The surface our antibody covers is a set of helices and a short loop, rich in glutamate and aspartate, with a hydrophobic patch among the charges. It belongs to a PqqD family protein from Lachnospiraceae. Nothing here has been measured: the structures are predictions, and every statement about binding is inferred from them.

Here is the target: MKRYQLRYAAGTYWLSDTNPEGSVIPRPLELNETATEIWKMLEDGKKTEEIAEIFSEGNEGQKKEIQHDIEQFIDQLRQNNIDI

And here is the starting antibody Fv: VH: DVQLQESGPSLVKPSQTLSLTCSVTGDSVSKKIWSWIRKFPGNRLEYMGYVNIFDNTGYNPSLKSRISITRDTSKNQYYLDLNSVTTEDTATYYCANNGLQYWGQGTLVTVSA VL: DIVLTQSPATLSVTPGNSVSLSCRASQSVGTYLHWYQQKSHESPRLLIKAASTRVSGIPSRFSGSGSGTDFTLSINSVETEDFGMYFCQQSYSSPATFGGGTKLEIK

Computed backbone of the complex, before any changes:
């Protein structure tokens, strides 16, 4: 039941939409290692605050800053038609 | 196990740039947030700043115009550059993970003419 | 910046006795207060995170308490390997800051 598929090819990671309406993976999005790690956590159902807590390791000031960065990453995914 | 090790010059002249490298083993620089801390003579510790997984940085305001923290994920290293040093920058410099649980052994940098 | 004031600056103790070290923050840091030990020529060692959580491998004679502005590190039955510097550190507000330290020395 995964709408989005992550795979490794050509030396990097690709995220593609398996939406049945198109029959074709319409535009795979290249993800670097960092983006791939964030994607895996989002796919596991983690909320952005939880992901930020994992990276901040108990630093409350940094948690807010990294949570903002993660939210910007999600916005970029949505601009590429990846609905999460 | 995560291990960190500082490297770089032990003596820097005033007005020059202090440049240090932290080599990380047992963990990935690209996937974590990494820090620099220094300890002055007299046992005063100062948190200098960090670089995060998006290459964004947070610097101590006391250093903001002089400090740069960068990383090279292909070498699994991150770096400290401190510009325009004075003798007041003489300290032991530590690299550490974000949680400040894993520290390098520290390197003494003396700023002297 | 949040200022952390540690007291006393020096604490002399006979091994076997218990001590308490104080850290006071200039404003509330919640429970985002951590304790470190640093012996001569060594890197800091994290003892207690989040005010009261002992890090794995730290002896049970170390304990932390407090929240907000007043924090205490307690060492029950001090051993000879416990002598050295102790620092508190807050991670609530950027920049992170350290206290000035308490030196624990043999009486």
């Amino acid at each position: 039941m995964k709408r989005y598929q992550l795979r490794y090819a050509a030396g990097t990671y690709w995220l593609s939409d398996t939406n049945p309406e198109g029959s074709v993976i319409p535009r795979p999005l290249e993800l670097n290692e960092t983006a791939t790690e964030i994607w895996k956590m989002l796919e596991d159902g983690k909320k952005t605050e939880e992901i930020a807590e994992i990276f901040s390791e108990g630093n409350e000031g940094q948690k807010k800053e990294i949570q903002h960065d993660i939210e910007q990453f999600i916005d970029q995914l949505r601009q590429n038609n990846i609905d999460i | 196990d995560v291990q960190l090790q500082e490297s770089g010059p032990s003596l820097v002249k005033p007005s020059q740039t202090l440049s240090l490298t932290c080599s990380v083993t047992g963990d990935s620089v690209s996937k974590k947030i990494w820090s620099w801390i220094r300890k002055f003579p007299g046992n005063r510790l100062e948190y200098m700043g960090y670089v995060n997984i998006f290459d964004n940085t947070g610097y101590n305001p006391s250093l903001k115009s002089r400090i740069s923290i960068t990383r090279d994920t292909s070498k699994n290293q991150y770096y400290l550059d401190l510009n325009s040093v004075t003798t007041e920058d003489t300290a032991t410099y530590y690299c550490a993970n974000n949680g400040l649980q894993y520290w390098g052994q520290g390197t003494l940098v003396t700023v002297s003419a | 910046d949040i200022v952390l004031t540690q007291s006393p600056a020096t604490l002399s103790v006979t091994p076997g006795n218990s001590v308490s070290l104080s850290c006071r923050a200039s404003q509330s840091v919640g429970t985002y207060l951590h304790w470190y030990q640093q012996k001569s020529h060594e890197s800091p060692r994290l003892l207690i995170k989040a005010a009261s959580t002992r890090v794995s491998g730290i002896p049970s004679r170390f304990s932390g308490s407090g929240s907000g502005t007043d924090f205490t590190l307690s060492i029950n039955s001090v051993e000879t390997e416990d002598f050295g510097m102790y620092f508190c550190q807050q991670s609530y507000s950027s920049p992170a800051t350290f206290g000035g330290g308490t030196k624990l020395e043999i009486k």

Numbering runs sequentially along each chain. I call antibody residues heavy or light, and any residue without that label is the target's. Each variant is built on the best design so far, the reference, and compared with it.

We begin with heavy S30H/G99H. Heavy Ser30, in CDR-H1, hydrogen-bonds to Glu33 and has a backbone hydrogen bond with Thr34, while heavy Gly99, in CDR-H3, bonds through its backbone to Glu57. The calculation disfavors this variant. It cannot be placed reliably on the target, so we have no new contacts to read. The histidines may be too bulky, but we cannot blame either one separately.

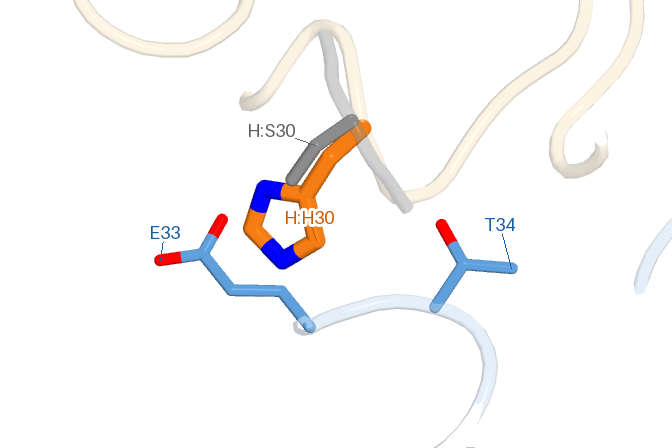
Heavy S30H is shown with the old side chain in gray, the new one in orange, and target Glu33 and Thr34 in blue. Here and below, any dashes link polar atoms that lie close in one sampled model; a bond that most other predictions lack is treated as absent in the text.

Still on the starting design, take heavy Y50L/N56Y in CDR-H2. Heavy Tyr50 rests against Gln62 and hydrogen-bonds to Glu65, and heavy Asn56 hydrogen-bonds to Asp69. The pair is predicted to diminish binding. Again no trustworthy arrangement emerges, so the loss of those polar contacts is only a possible explanation.

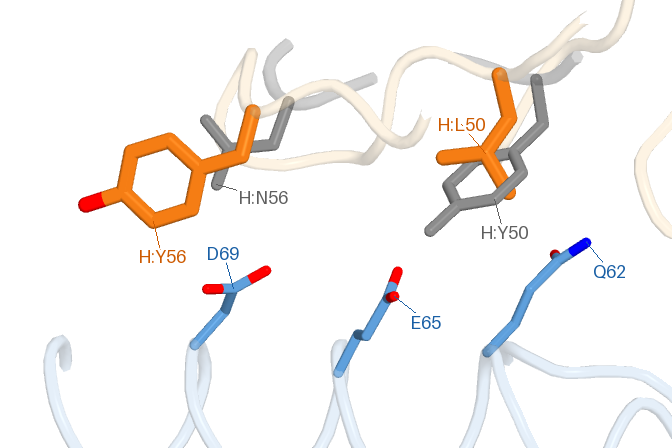
Heavy Y50L/N56Y appears with target Gln62, Glu65 and Asp69.

Now consider heavy K32R, in CDR-H1, where the lysine only grazes Glu57 in the target's loop. The modelled interface improves, and this becomes the reference. The arginine forms a salt bridge with Glu57, and heavy Ser30 settles against Glu33. Arginine's longer reach and broad charged group probably engage a carboxylate that lysine hardly gets to.

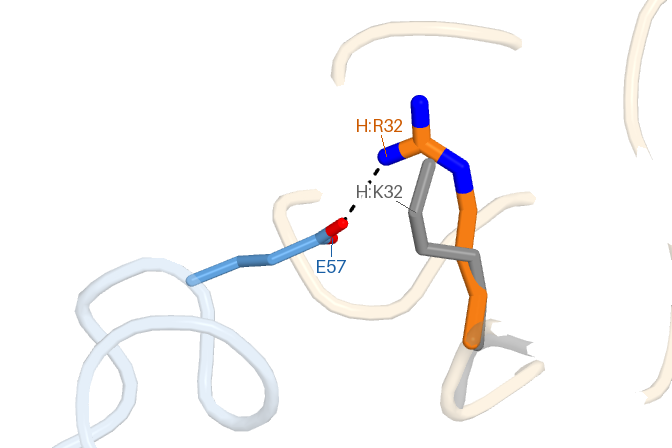
Heavy K32R is drawn beside target Glu57.

Over in CDR-L3 we have light Y92K/P95I. Light Tyr92 lies against Glu60 and shares a backbone-to-backbone hydrogen bond with Gly61, whereas light Pro95 has no lasting contact with the target. This variant scores far above the reference, and both edits carry forward. Light Lys92 keeps the tyrosine's contacts and adds a salt bridge to Glu60, while light Ile95 still makes no steady contact. Nearby, light Ser93 gains a backbone hydrogen bond to Asn59, and some heavy-chain contacts come and go. Replacing the proline might let the loop sit differently, but we cannot divide the credit between the edits.

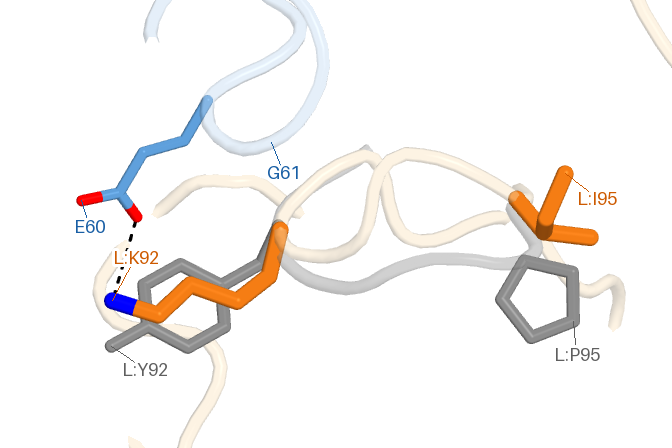
Light Y92K/P95I is shown with target Glu60 and Gly61.

The next variant spans both chains, heavy N56R/light S94L. Heavy Asn56 hydrogen-bonds to Asp69. Light Ser94, in CDR-L3, touches Gly61 and Gln62, with a backbone hydrogen bond to Gln62 and a hydrogen bond to Glu65. Predicted binding is about unchanged, and the reference stays. The arginine makes a salt bridge to Asp69, and both new side chains lean on Glu65, but the serine's hydrogen bond to that glutamate disappears. Gains and losses may cancel.

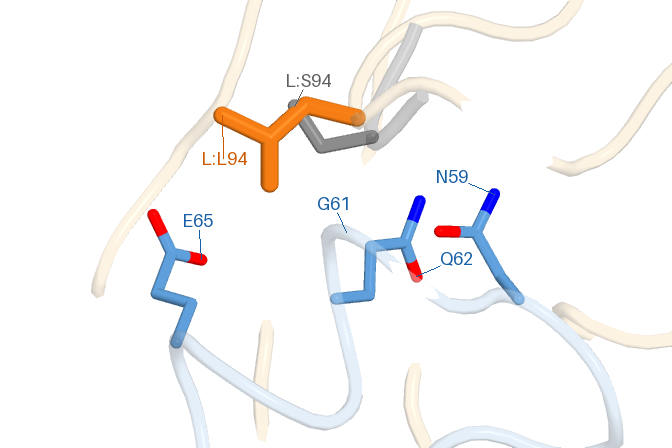
Light S94L appears among target Asn59, Gly61, Gln62 and Glu65.

What about heavy F54G? This CDR-H2 phenylalanine nestles among Thr34, Ile38, Ile66, Asp69 and Ile70 on the target's helices. The variant is expected to be a weaker binder. Glycine merely brushes Thr34, and neighboring heavy Ile53 loses its backbone hydrogen bond to that threonine. Removing the ring most likely leaves the hydrophobic patch uncovered, and the phenylalanine stays.

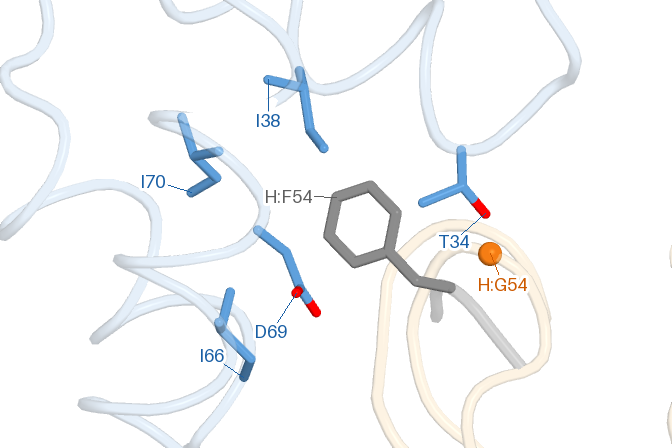
Heavy F54G is drawn with target Thr34, Ile38, Ile66, Asp69 and Ile70.

In heavy S28R/N52V, the CDR-H1 serine scarcely reaches Glu33, and the CDR-H2 asparagine sits against Ile66. The modelled interface deteriorates, so neither edit is kept. Heavy Arg28 forms a salt bridge with Glu33, but heavy Val52 leaves Ile66 and only skims Asp69. Heavy Ile53 loses its backbone bond to Thr34, and heavy Phe54 shifts from Ile70 toward Ala35 and Phe73. That pattern suggests CDR-H2 has been unsettled.

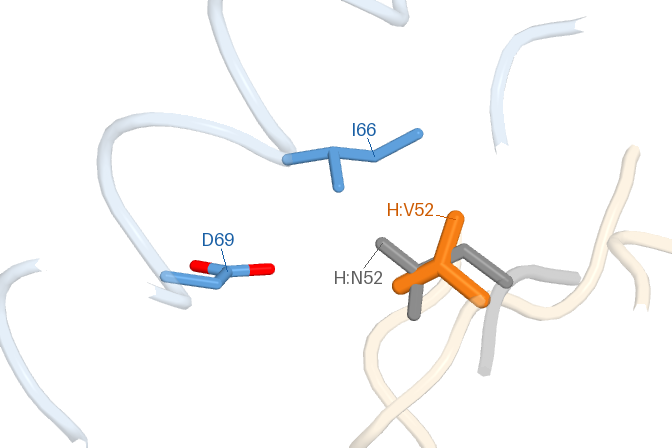
Heavy N52V is shown beside target Ile66 and Asp69.

Heavy F54L/N98G changes the ring on the hydrophobic patch together with a CDR-H3 asparagine that hydrogen-bonds to Gln62 and the backbone of Ser56. It scores about level with the reference, which stands. Heavy Leu54 retains contact with Ile38 and Asp69, and heavy Gly98 hardly meets Glu57. Other contacts appear, including a hydrogen bond from heavy Tyr47, in the framework, to Gln62. Perhaps these compensate, and leucine supplies enough hydrophobic bulk.

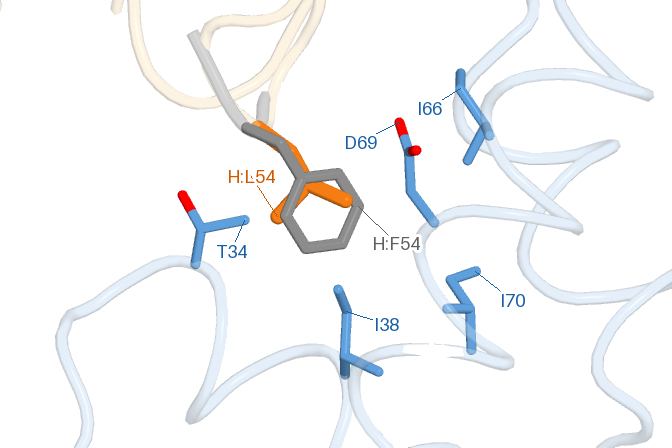
Heavy F54L appears with target Thr34, Ile38, Ile66, Asp69 and Ile70.

Heavy N98T replaces that same asparagine, with its bonds to Ser56 and Gln62, on its own. The edit is predicted to boost binding and enters the reference. Threonine fits against Ser56, Glu57 and Gln62, still hydrogen-bonds to Gln62, and adds a backbone hydrogen bond to Glu57. Heavy Tyr47 also bonds to Gln62, and heavy Phe54 reaches Phe73. A compact, branched side chain seems to fill the space beside the target's loop more snugly.

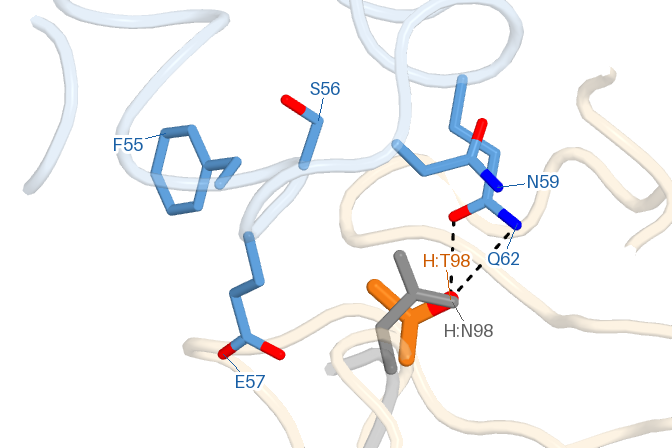
Heavy N98T is drawn among target Phe55, Ser56, Glu57, Asn59 and Gln62.

Heavy T98I then exchanges the threonine lying against Ser56, Glu57 and Gln62 for a branched side chain with no hydroxyl. The calculation has no clear preference, so threonine remains. Isoleucine still presses on Glu57 and Gln62 but makes none of the hydrogen bonds. I infer that shape may matter more here than hydrogen bonding does.

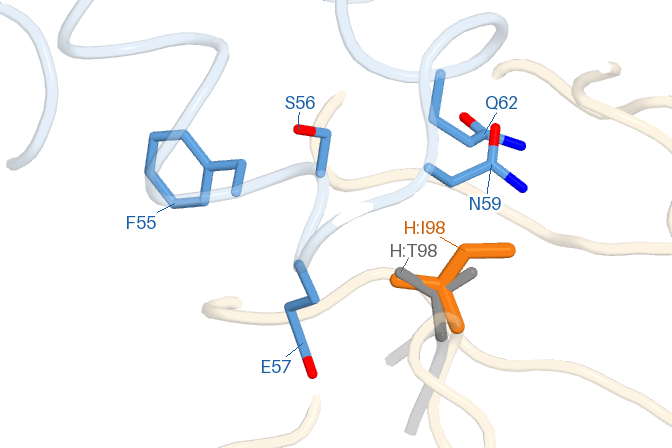
Heavy T98I is shown with target Phe55, Ser56, Glu57, Asn59 and Gln62.

Staying in CDR-H3, we come to heavy N97E/T98S. Heavy Asn97 hydrogen-bonds to Glu57, and heavy Thr98 has the contacts we just saw. This variant scores below the reference and is set aside. Heavy Glu97 puts a negative charge close to Glu57. Heavy Ser98 hydrogen-bonds to Glu57 and the backbone of Phe55 but lacks the threonine's packing, and heavy Gly99 loses its bond to Glu57. Repulsion is a plausible cause, though the looser fit could contribute.

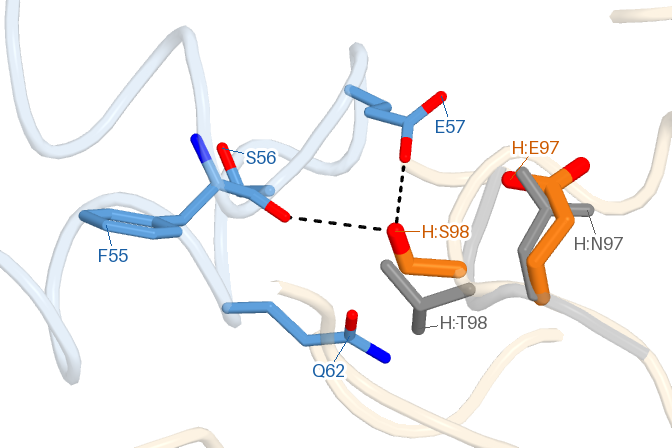
Heavy N97E/T98S appears with target Phe55, Ser56, Glu57 and Gln62.

Light K92E reverses a charge. The lysine lies along Glu60, forms a salt bridge with it, and bonds backbone to backbone with Gly61. The prediction barely moves, and lysine is retained. Glutamate keeps only the backbone bond, while light Tyr32, in CDR-L1, picks up a hydrogen bond to Glu60. So the salt bridge looks dispensable, and we should be wary of crediting it with the large gain from light Y92K/P95I.

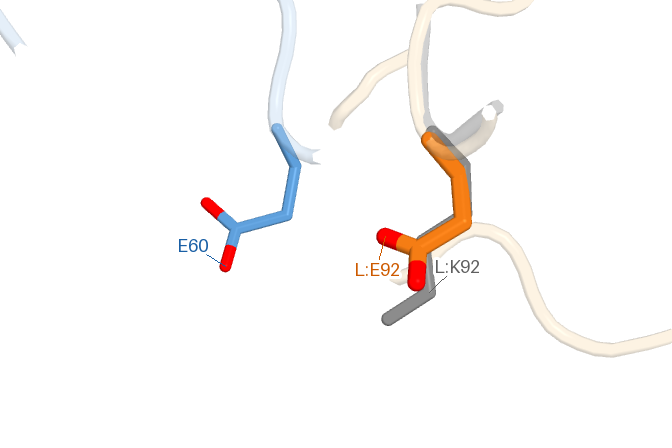
Light K92E is drawn beside target Glu60.

With heavy G99Y, we return to the glycine whose backbone bonds to Glu57. The edit is disfavored by the calculation and is dropped. Tyrosine lies against Glu57 and Gly58, but the backbone bond is gone, and heavy Phe54 loses touch with Thr34 and Phe73. Making room for a side chain here may displace the antibody enough to disturb contacts elsewhere.

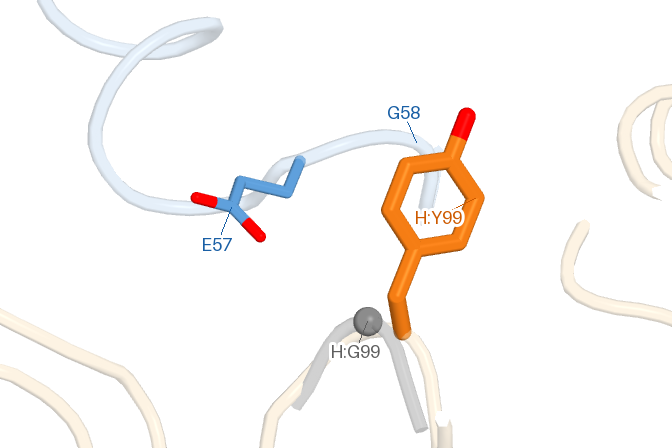
Heavy G99Y is shown with target Glu57 and Gly58.

Heavy Y50R replaces the CDR-H2 tyrosine that touches Gln62 and hydrogen-bonds to Glu65. Binding is expected to be much the same, so the reference holds. Arginine keeps the Gln62 contact and forms a salt bridge with Glu65, while heavy Thr98 and light Tyr32 each give up some packing. Trading one polar contact for another apparently brings little.

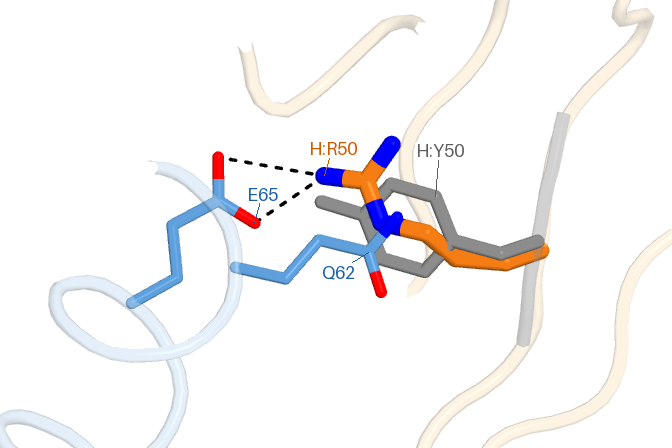
Heavy Y50R appears beside target Gln62 and Glu65.

Now take heavy S28R by itself, at the serine that just brushes Glu33. It scores about even with the reference and is not adopted. The salt bridge to Glu33 forms, with no other contact changing; at the rim, water may compete away its benefit. Although the reference has since changed, this points to heavy N52V as the likelier liability in the earlier pair.

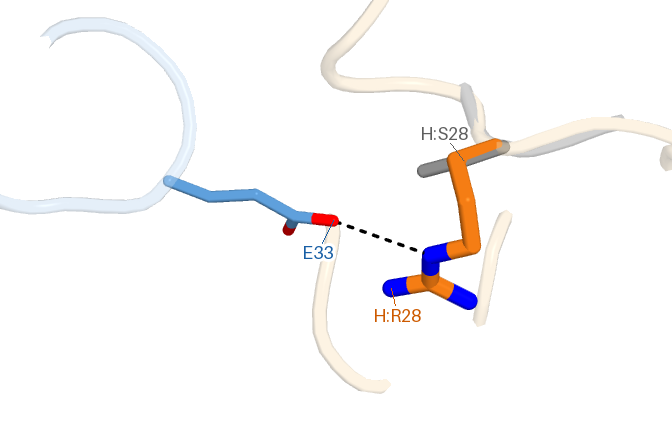
Heavy S28R is drawn with target Glu33.

Heavy G99N puts a modest polar side chain in place of the glycine bonded to Glu57. The result is a weaker predicted binder, and glycine stays. Asparagine makes only glancing contact with Glu57, the backbone bond is lost, and heavy Lys31 loses its salt bridge to Glu37. As with tyrosine, the likely problem is that this spot needs glycine's small size or backbone freedom.

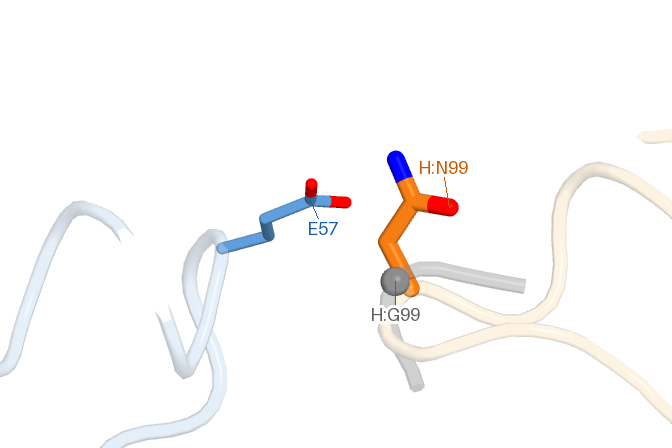
Heavy G99N is shown beside target Glu57.

The best design overall therefore carries heavy K32R/N98T and light Y92K/P95I. It scores far above the starting antibody, and its interface is predicted with confidence.

Here is its sequence: VH: DVQLQESGPSLVKPSQTLSLTCSVTGDSVSKRIWSWIRKFPGNRLEYMGYVNIFDNTGYNPSLKSRISITRDTSKNQYYLDLNSVTTEDTATYYCANTGLQYWGQGTLVTVSA VL: DIVLTQSPATLSVTPGNSVSLSCRASQSVGTYLHWYQQKSHESPRLLIKAASTRVSGIPSRFSGSGSGTDFTLSINSVETEDFGMYFCQQSKSSIATFGGGTKLEIK

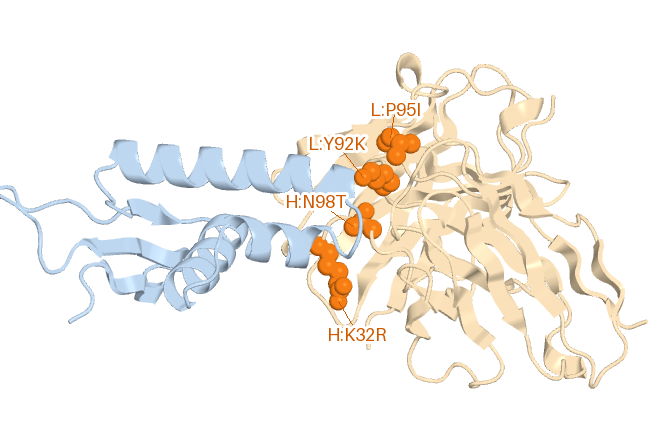
The whole final complex shows the target in pale blue, the antibody in pale orange, and the side chains that differ from the start as orange spheres.

So what does this target want? On its hydrophobic patch, the predictions favor substantial nonpolar side chains, heavy Ile53 and Phe54, flanked by heavy Asn52 and Asn56 bonding to Asp69. Around Glu57, they favor arginine at heavy 32, a neutral hydrogen-bonding residue at heavy 97, a branched threonine or isoleucine at heavy 98, and glycine at heavy 99. Along Asn59 to Gln62, they favor a CDR-L3 that makes backbone hydrogen bonds, with the largest gain coming from light Lys92 and Ile95 together, though the positive charge appears optional.

The predictions argue against stripping the side chain from heavy 54 or adding one at heavy 99. Less certainly, because those edits come in pairs, they also argue against valine at heavy 52 and an acid at heavy 97. And acidic as this surface is, new salt bridges to Glu33, Glu65 or Asp69 bring no clear computed gain. The one that accompanies a clear gain from a single edit reaches Glu57, in the loop where the antibody's fit seems to matter so much.